# Fitting a nanobody to a strand edge and its flanking helices

How does a binder grip a site that mixes polar backbone, greasy side chains and charged helices? The backbone needs hydrogen-bond partners to replace water, while the side chains need a complementary surface. That was the problem posed by this target, a bacterial polymerase beta nucleotidyltransferase domain-containing protein. All structures and binding outcomes here were computed, and none was measured in an experiment.

The target sequence: MDRKTIKKPLNQFVRKVVKTVNPDSIILYGSFARGEASTWSDIDLAVVGSKKLNELDKIANSIHSRFCFDIRGYKKDEFKKINPLSIYSEIKKEGIILYSKN

The starting nanobody: QVQLVESGGGLVQPGGSLRLSCAASGFEFFIEIISFLGWFRQAPGQGLEAVAAINTFVGTTYYADSVKGRFTISRDNSKNTLYLQMNSLRAEDTAVYYCAAGVPTVATGTLEVLYWGQGTLVTVSS

Backbone model:
């Protein structure tokens, strides 16, 4: 499954999240970032600079998509402290930045 | 294959204007996510400098401090074309300008360019 199949839902998600929570960045990771997604893959997203998970989930639920969103929220300081040897290091190693405030 | 072809470079007097274009082709076969389109430049004896970029999802723009207020990046998605309007040109703007497409990655910390154009020369001289 190539990343082209999620471009439209990604565009809708990124635009709504930027308007609603004004995050520092939005990062795609996991199987879609690796180019290894299957028909059962989730769209794995990290939103840095917001832990408003209820708002992020509401945005994700408002978007029509074949694939479910799996969203993790981080404060900026939390994201800096992620151990590169932990499970969260996948975001740091393979993450593709969809949006960054600067 | 994906190709980026710049045009619009040339010789111009200080204070003048130029508009650079970047025609993109082969993008219908491209499977990678592209999150920025941008312009880089390299002056003689200098490294590459990011000049301007546009986020492909939300359309937010970035400009180097040295060009802010003088340069405008824009795109026409229907023509797969990126533009750089350069006004109030100065001698220090003399450089080869490159069109670029890519993604910033967390691992590299900054922009990762996946596709480069061949470059177009801009000379600002009396």
């Amino acid at each position: 499954m190539d990343r082209k199949t999620i471009k439209k839902p990604l565009n809708q998600f990124v635009r709504k999240v930027v308007k609603t929570v004004n995050p520092d960045s939005i990062i795609l990771y996991g199987s879609f970032a690796r180019g290894e997604a299957s028909t059962w893959s989730d769209i794995d997203l990290a939103v840095v600079g917001s832990k408003k998970l209820n708002e992020l989930d509401k945005i994700a639920n408002s978007i029509h998509s074949r694939f479910c969103f799996d969203i993790r929220g981080y404060k900026k300081d939390e994201f800096k402290k992620i151990n590169p040897l932990s499970i969260y290091s996948e975001i740091k190693k393979e993450g593709i930045i969809l949006y960054s405030k600067n | 294959q994906v190709q980026l072809v710049e045009s619009g470079g040339g010789l111009v007097q200080p204070g003048g204007s130029l508009r650079l274009s970047c025609a993109a082709s082969g993008f219908e076969f491209f499977i990678e996510i592209i999150s920025f389109l941008g312009w880089f430049r390299q002056a003689p004896g200098q490294g590459l400098e990011a000049v301007a970029a546009i986020n492909t999802f939300v359309g937010t723009t970035y400009y180097a401090d040295s060009v802010k207020g003088r340069f405008t990046i824009s795109r026409d998605n229907s023509k797969n074309t990126l533009y750089l309007q350069m006004n109030s040109l100065r001698a220090e703007d003399t450089a080869v300008y490159y069109c670029a497409a890519g993604v910033p990655t967390v691992a590299t910390g900054t922009l990762e360019v996946l596709y480069w154009g061949q470059g177009t020369l801009v000379t600002v001289s009396s």

Residues were numbered sequentially along each chain, without an antibody numbering scheme. Each design was compared with the baseline, meaning the best design up to that point.

## CDR2 and the strand edge

The first design carried F57N. In the binder's CDR2 loop, Phe57 lay against the target's helical Leu10, Asn11 and Val14, and against Leu98 on the strand. Predicted affinity decreased. No reliable pose emerged, but a small amide probably could not cover this largely nonpolar patch.

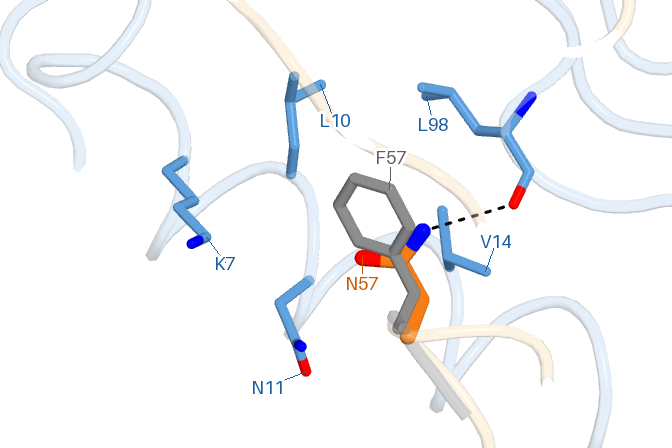
F57N, with the old side chain in gray, the new one in orange, and target residues including Leu10, Val14 and Leu98 in blue. In every panel, a dashed line is a polar contact in that particular model; the text follows the consensus of the predictions, so the two can differ.

In the same loop, N55I replaced an asparagine that hydrogen-bonded to the backbone of target Leu98. This swap was predicted to be very harmful, and the binder's placement became uncertain. Isoleucine's side chain cannot make that bond, which may have left the target backbone without a partner.

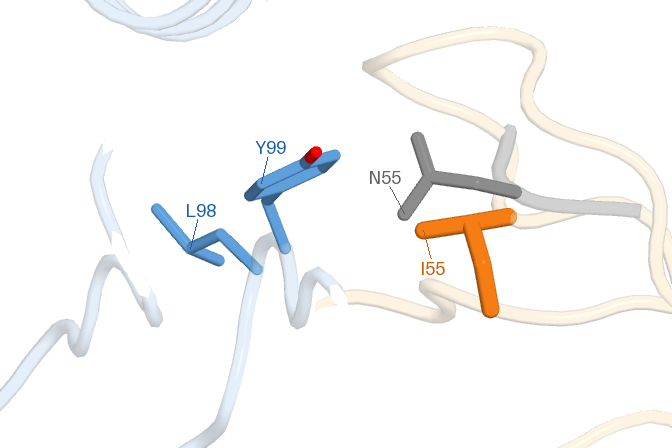
N55I laid onto the earlier pose, beside target Leu98 and Tyr99.

Next came E32D and S35D in CDR1. Glu32 grazed target Arg3, while Ser35 hydrogen-bonded to the backbone of target Ile97 and rested on Leu98. Predicted affinity fell sharply, with no dependable pose. A charge pressed against the strand was a plausible cause, although neither swap was tested alone.

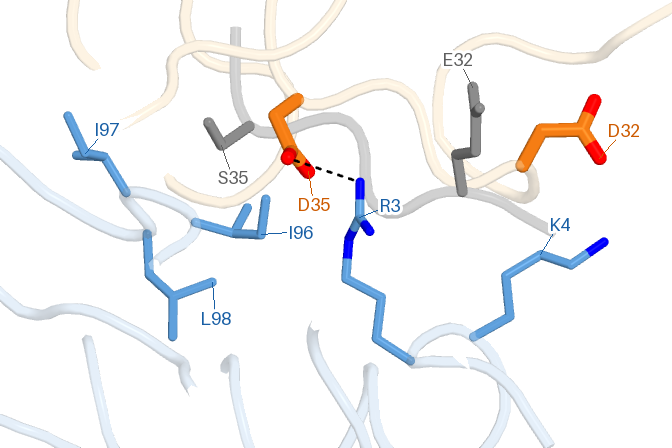
E32D and S35D near target Arg3, Ile97 and Leu98.

## The CDR3 pocket and the helix face

V106Y changed a CDR3 valine that sat among target Ile27, Phe79, Lys92, Gly95 and Ile97, its backbone hydrogen-bonded to that of Gly95. The swap was predicted to be harmful. The complex could not be modelled with confidence, and tyrosine may simply have been too large for the pocket.

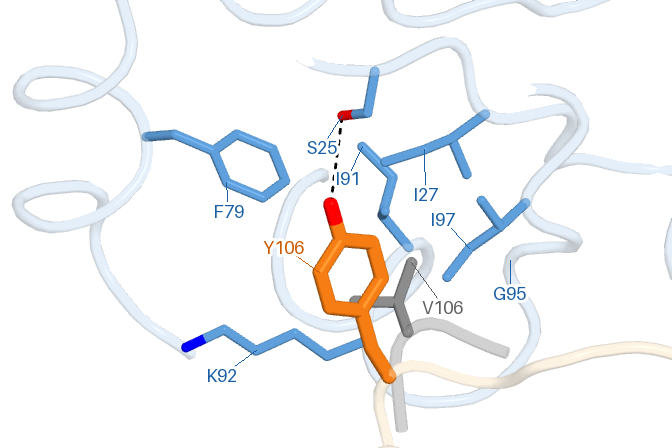
V106Y with target Ile27, Phe79, Lys92 and Ile97.

What about V106L, which put an aliphatic side chain into the same pocket? Predicted affinity decreased here too, and the pose was again uncertain. Being hydrophobic was apparently not enough, suggesting that valine's compact, branched shape mattered.

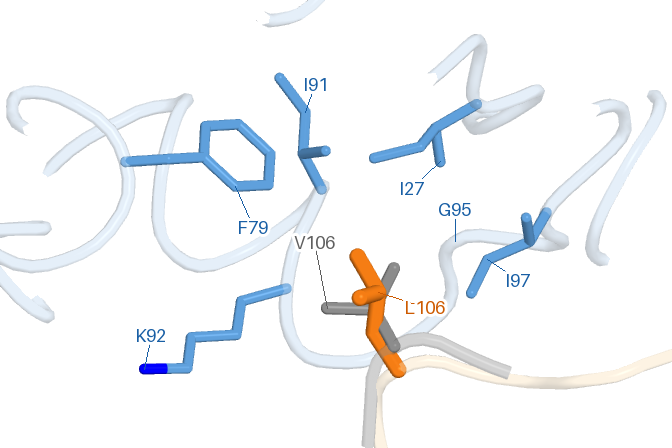
V106L among target Ile27, Phe79, Gly95 and Ile97.

Back in CDR2, V58T altered a valine touching target Val14, Arg15, Val18 and Tyr99. The design lost predicted affinity and gave no trustworthy pose. Threonine is close to valine in shape, so the likely cost was a hydroxyl in greasy surroundings.

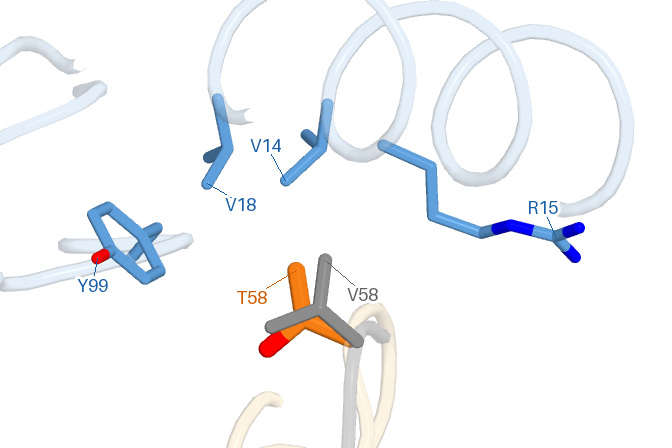
V58T beside target Val14, Arg15, Val18 and Tyr99.

F57W enlarged the binder ring that lay on target Leu10, Asn11, Val14 and Leu98. This was predicted to be harmful. No new contacts could be assigned reliably, but together with the asparagine result, it suggested a patch suited to phenylalanine's size.

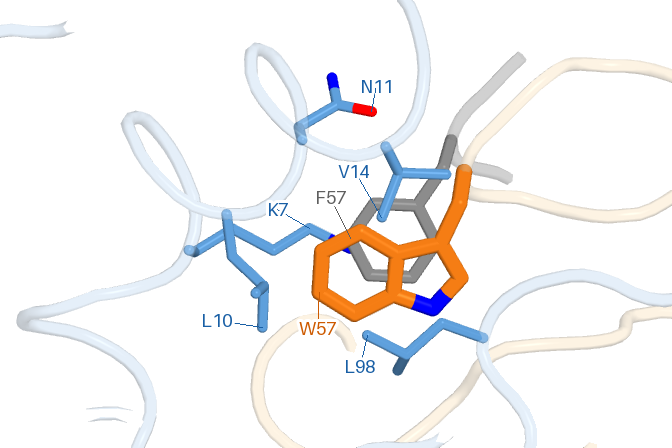
F57W against target Leu10, Asn11, Val14 and Leu98.

## CDR1 and the nonpolar contacts

F27W and F30T changed two CDR1 phenylalanines, neither in steady contact with the target. Predicted affinity increased greatly, and the pair entered the baseline. Trp27 brushed target Lys7, and the backbone of Thr30 hydrogen-bonded to the same lysine. The loop may have settled better against the helix, though the credit could not be divided between the swaps.

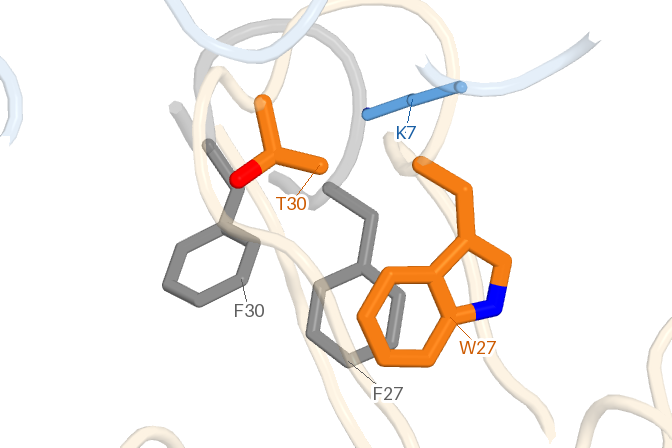
F27W and F30T near target Lys7.

Another design combined V58E and V106K. In the new baseline, Val58 touched target Arg15, Val18 and Tyr99, and Val106 touched target Ile27, Lys92, Gly95 and Ile97. The combination was predicted to be very harmful and yielded no credible pose. Burying charge is costly, and either swap could have paid that price.

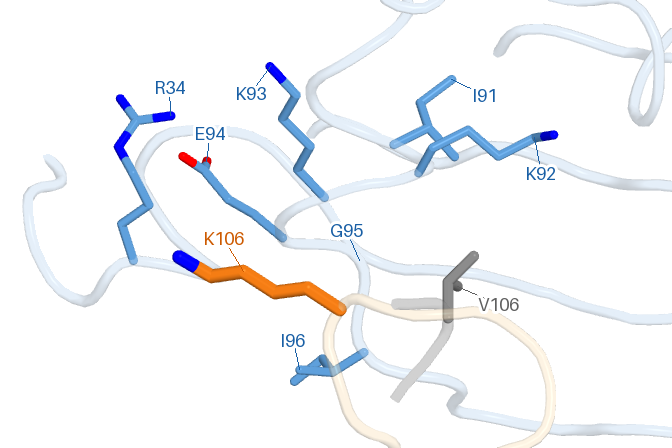
V106K laid onto the earlier pose, near target Lys92, Glu94 and Gly95.

I31S shortened a CDR1 side chain that leaned on target Asp2. The swap was predicted to be helpful and was carried forward. Ser31 lightly touched target Asp2, Arg3, Lys4 and Lys7, while binder Ile33 lost its contact with target Leu10. A small polar residue probably suited this charged stretch better than isoleucine did.

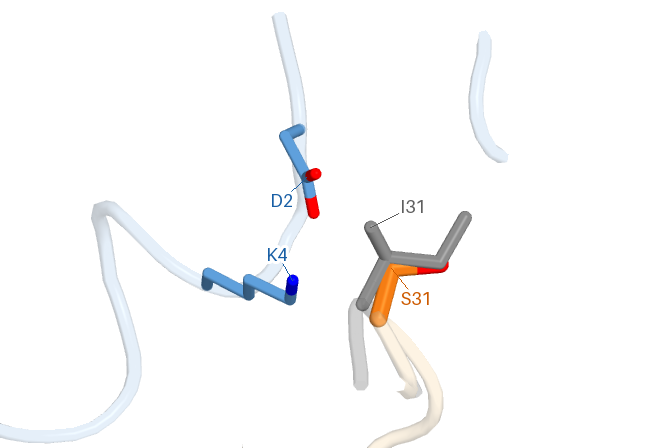
I31S beside target Asp2 and Lys4.

E28Y and I33A came together in that loop. Glu28 hydrogen-bonded through its backbone to target Lys4, and Ile33 rested against target Arg3. There was a large decrease in predicted affinity, and the pose was unresolved. Alanine may have left a gap, but the tyrosine could also have disturbed the loop.

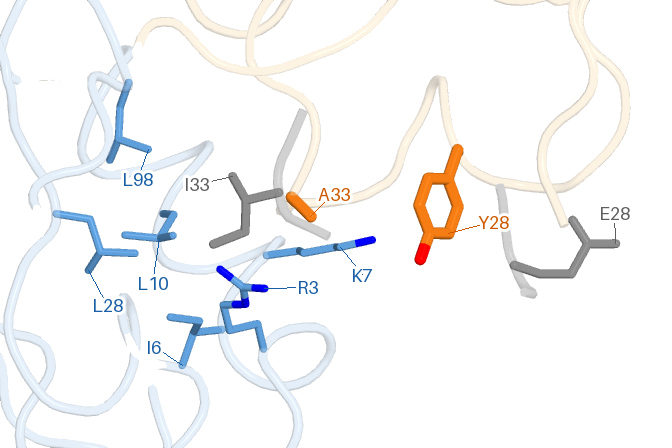
E28Y and I33A laid onto the earlier pose, with target Arg3, Lys7 and Leu10.

## Along the strand and beside it

P104Y replaced a CDR3 proline that lay against target Ile97 and shared a backbone hydrogen bond with it. Predicted affinity dropped steeply. Tyr104 kept both interactions, but binder Ser35 lost contact with target Leu98, and binder Tyr62 let go of target Ser100 and Asn102. Proline's rigidity may have helped align the binder along the strand.

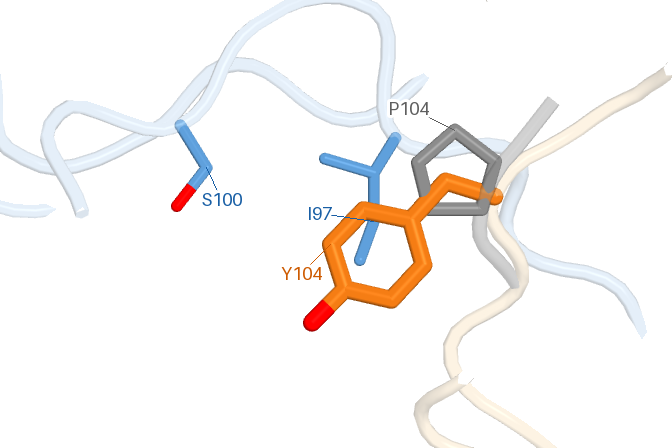
P104Y with target Ile97 and Ser100.

In CDR2, T60Y was paired with Y62F. Thr60 skimmed target Tyr99, while Tyr62 hydrogen-bonded to the backbone of target Ser100 and touched Asn102. The pair was predicted to be very harmful. Tyr60 now lay against target Tyr99, and Phe62 against target Lys101 and Asn102, but the hydrogen bond was gone. The missing hydroxyl was a reasonable suspect, as was the added bulk at position 60.

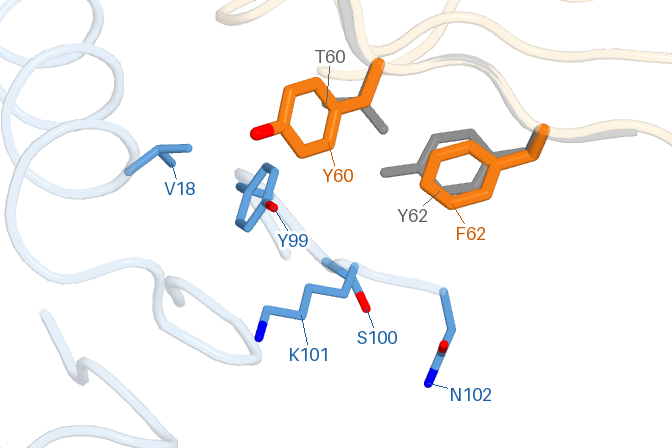
T60Y and Y62F near target Tyr99, Ser100, Lys101 and Asn102.

F57L removed the binder ring covering target Leu10, Asn11, Val14 and Leu98, at a position whose backbone also hydrogen-bonded to target Arg15. Predicted affinity decreased greatly. Leu57 kept that bond and still touched Asn11 and Val14, but no longer reached Leu10 or Leu98. Phenylalanine seemed to bridge helix and strand in a way its replacements could not.

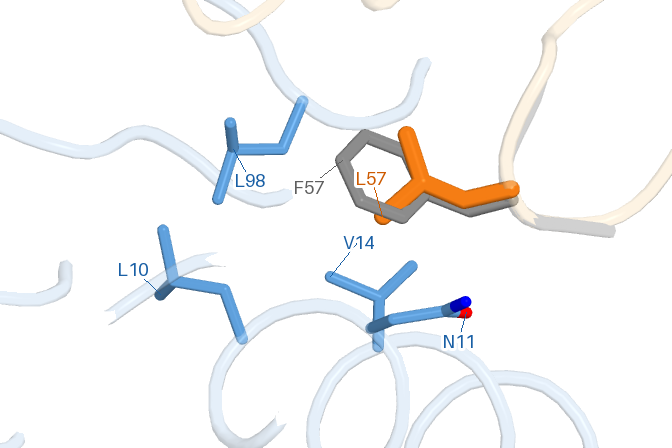
F57L beside target Leu10, Asn11, Val14 and Leu98.

P104E and T105R changed neighbours in CDR3, where Pro104 held target Ile97 and Thr105 grazed target Gly95 and Ile97. Together they were predicted to be harmful. Glu104 retained proline's contacts, and Arg105 made glancing contact with target Ala33 and Glu94 through Ile97. Binder Ile33 gained contacts with target Ile6 and Leu28. However, binder Thr30 and Tyr62 lost their hydrogen bonds to the target, and Ser35 came off target Leu98, hinting at a shift across the interface.

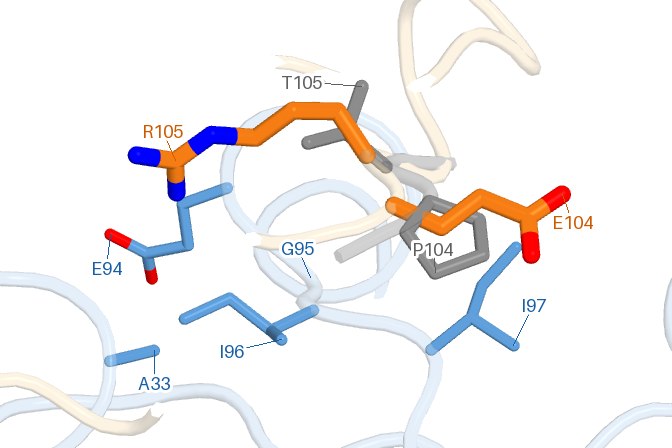
P104E and T105R with target Ala33, Glu94, Ile96 and Ile97.

P104S put a small polar residue in place of the proline against target Ile97. Predicted affinity went down. The local contacts survived and binder Ser31 settled against target Asp2, but Ser35 again lost target Leu98. Every design lacking this proline shared that loss, consistent with a role in positioning the binder.

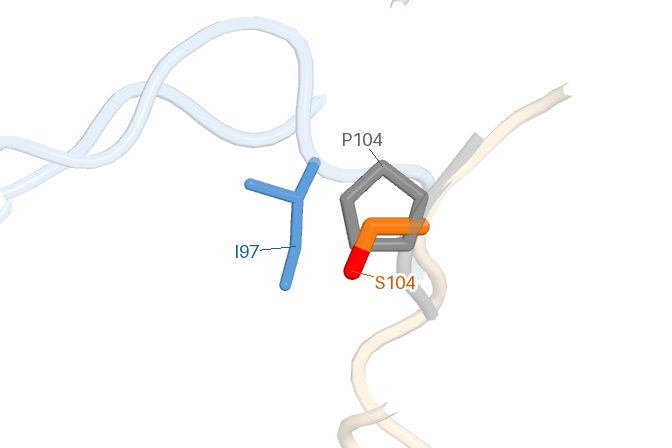
P104S beside target Ile97.

T105R alone replaced the threonine that brushed target Gly95 and Ile97, leaving Pro104 in place. Predicted affinity increased, and the swap was kept. Arg105 lay against target Ile96, perhaps because its long side chain offered more surface than threonine. This pointed to P104E as the likely liability in the earlier pair.

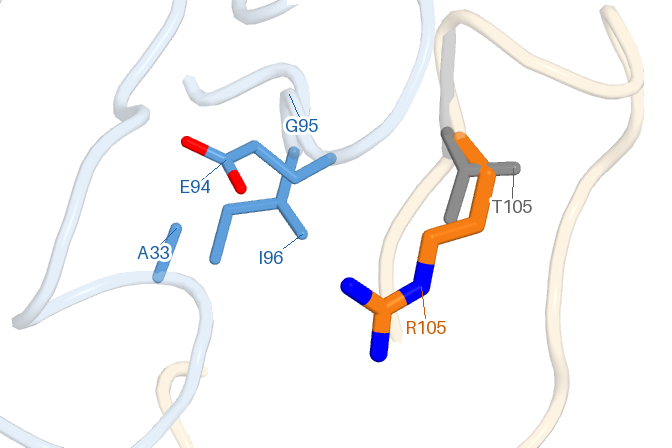
T105R near target Ala33, Glu94, Gly95 and Ile96.

## The whole interface

The best design carried F27W, F30T, I31S and T105R. Its interface was modelled with confidence, and its predicted affinity was far above that of the start.

Its sequence: QVQLVESGGGLVQPGGSLRLSCAASGWEFTSEIISFLGWFRQAPGQGLEAVAAINTFVGTTYYADSVKGRFTISRDNSKNTLYLQMNSLRAEDTAVYYCAAGVPRVATGTLEVLYWGQGTLVTVSS

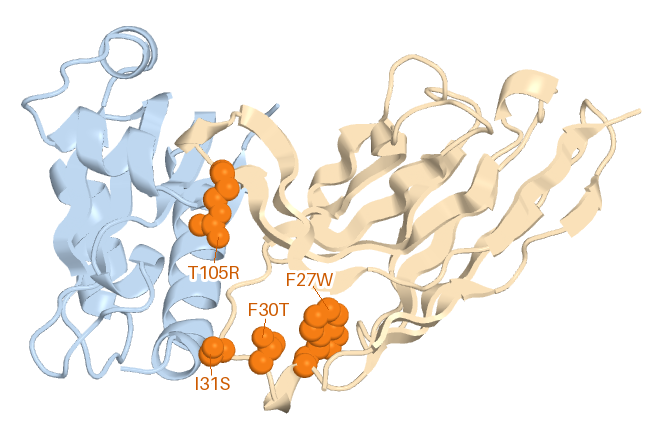
The whole complex, with the target in pale blue, the binder in pale orange, and side chains that differ from the start as orange spheres.

So what did this target want from a binder? Along its strand, the predictions favored hydrogen-bond partners for the backbone: binder Ser35, Asn55 and Tyr62 met target Ile97, Leu98 and Ser100, respectively, although only Asn55 was tested alone. They also favored rigid proline at binder position 104, with a long arginine beside it.

At the nonpolar contacts, the predictions favored a close fit, with phenylalanine at binder position 57 and compact valines at 58 and 106. By the charged start of the target's helix, they favored small, polar Ser31 and the pairing of Trp27 with Thr30, with Ile33 retained.

The swaps to avoid, by these predictions, were those that removed a partner for the target backbone, brought polarity or charge into the greasy patches, resized a well-fitted side chain, or gave up the CDR3 proline.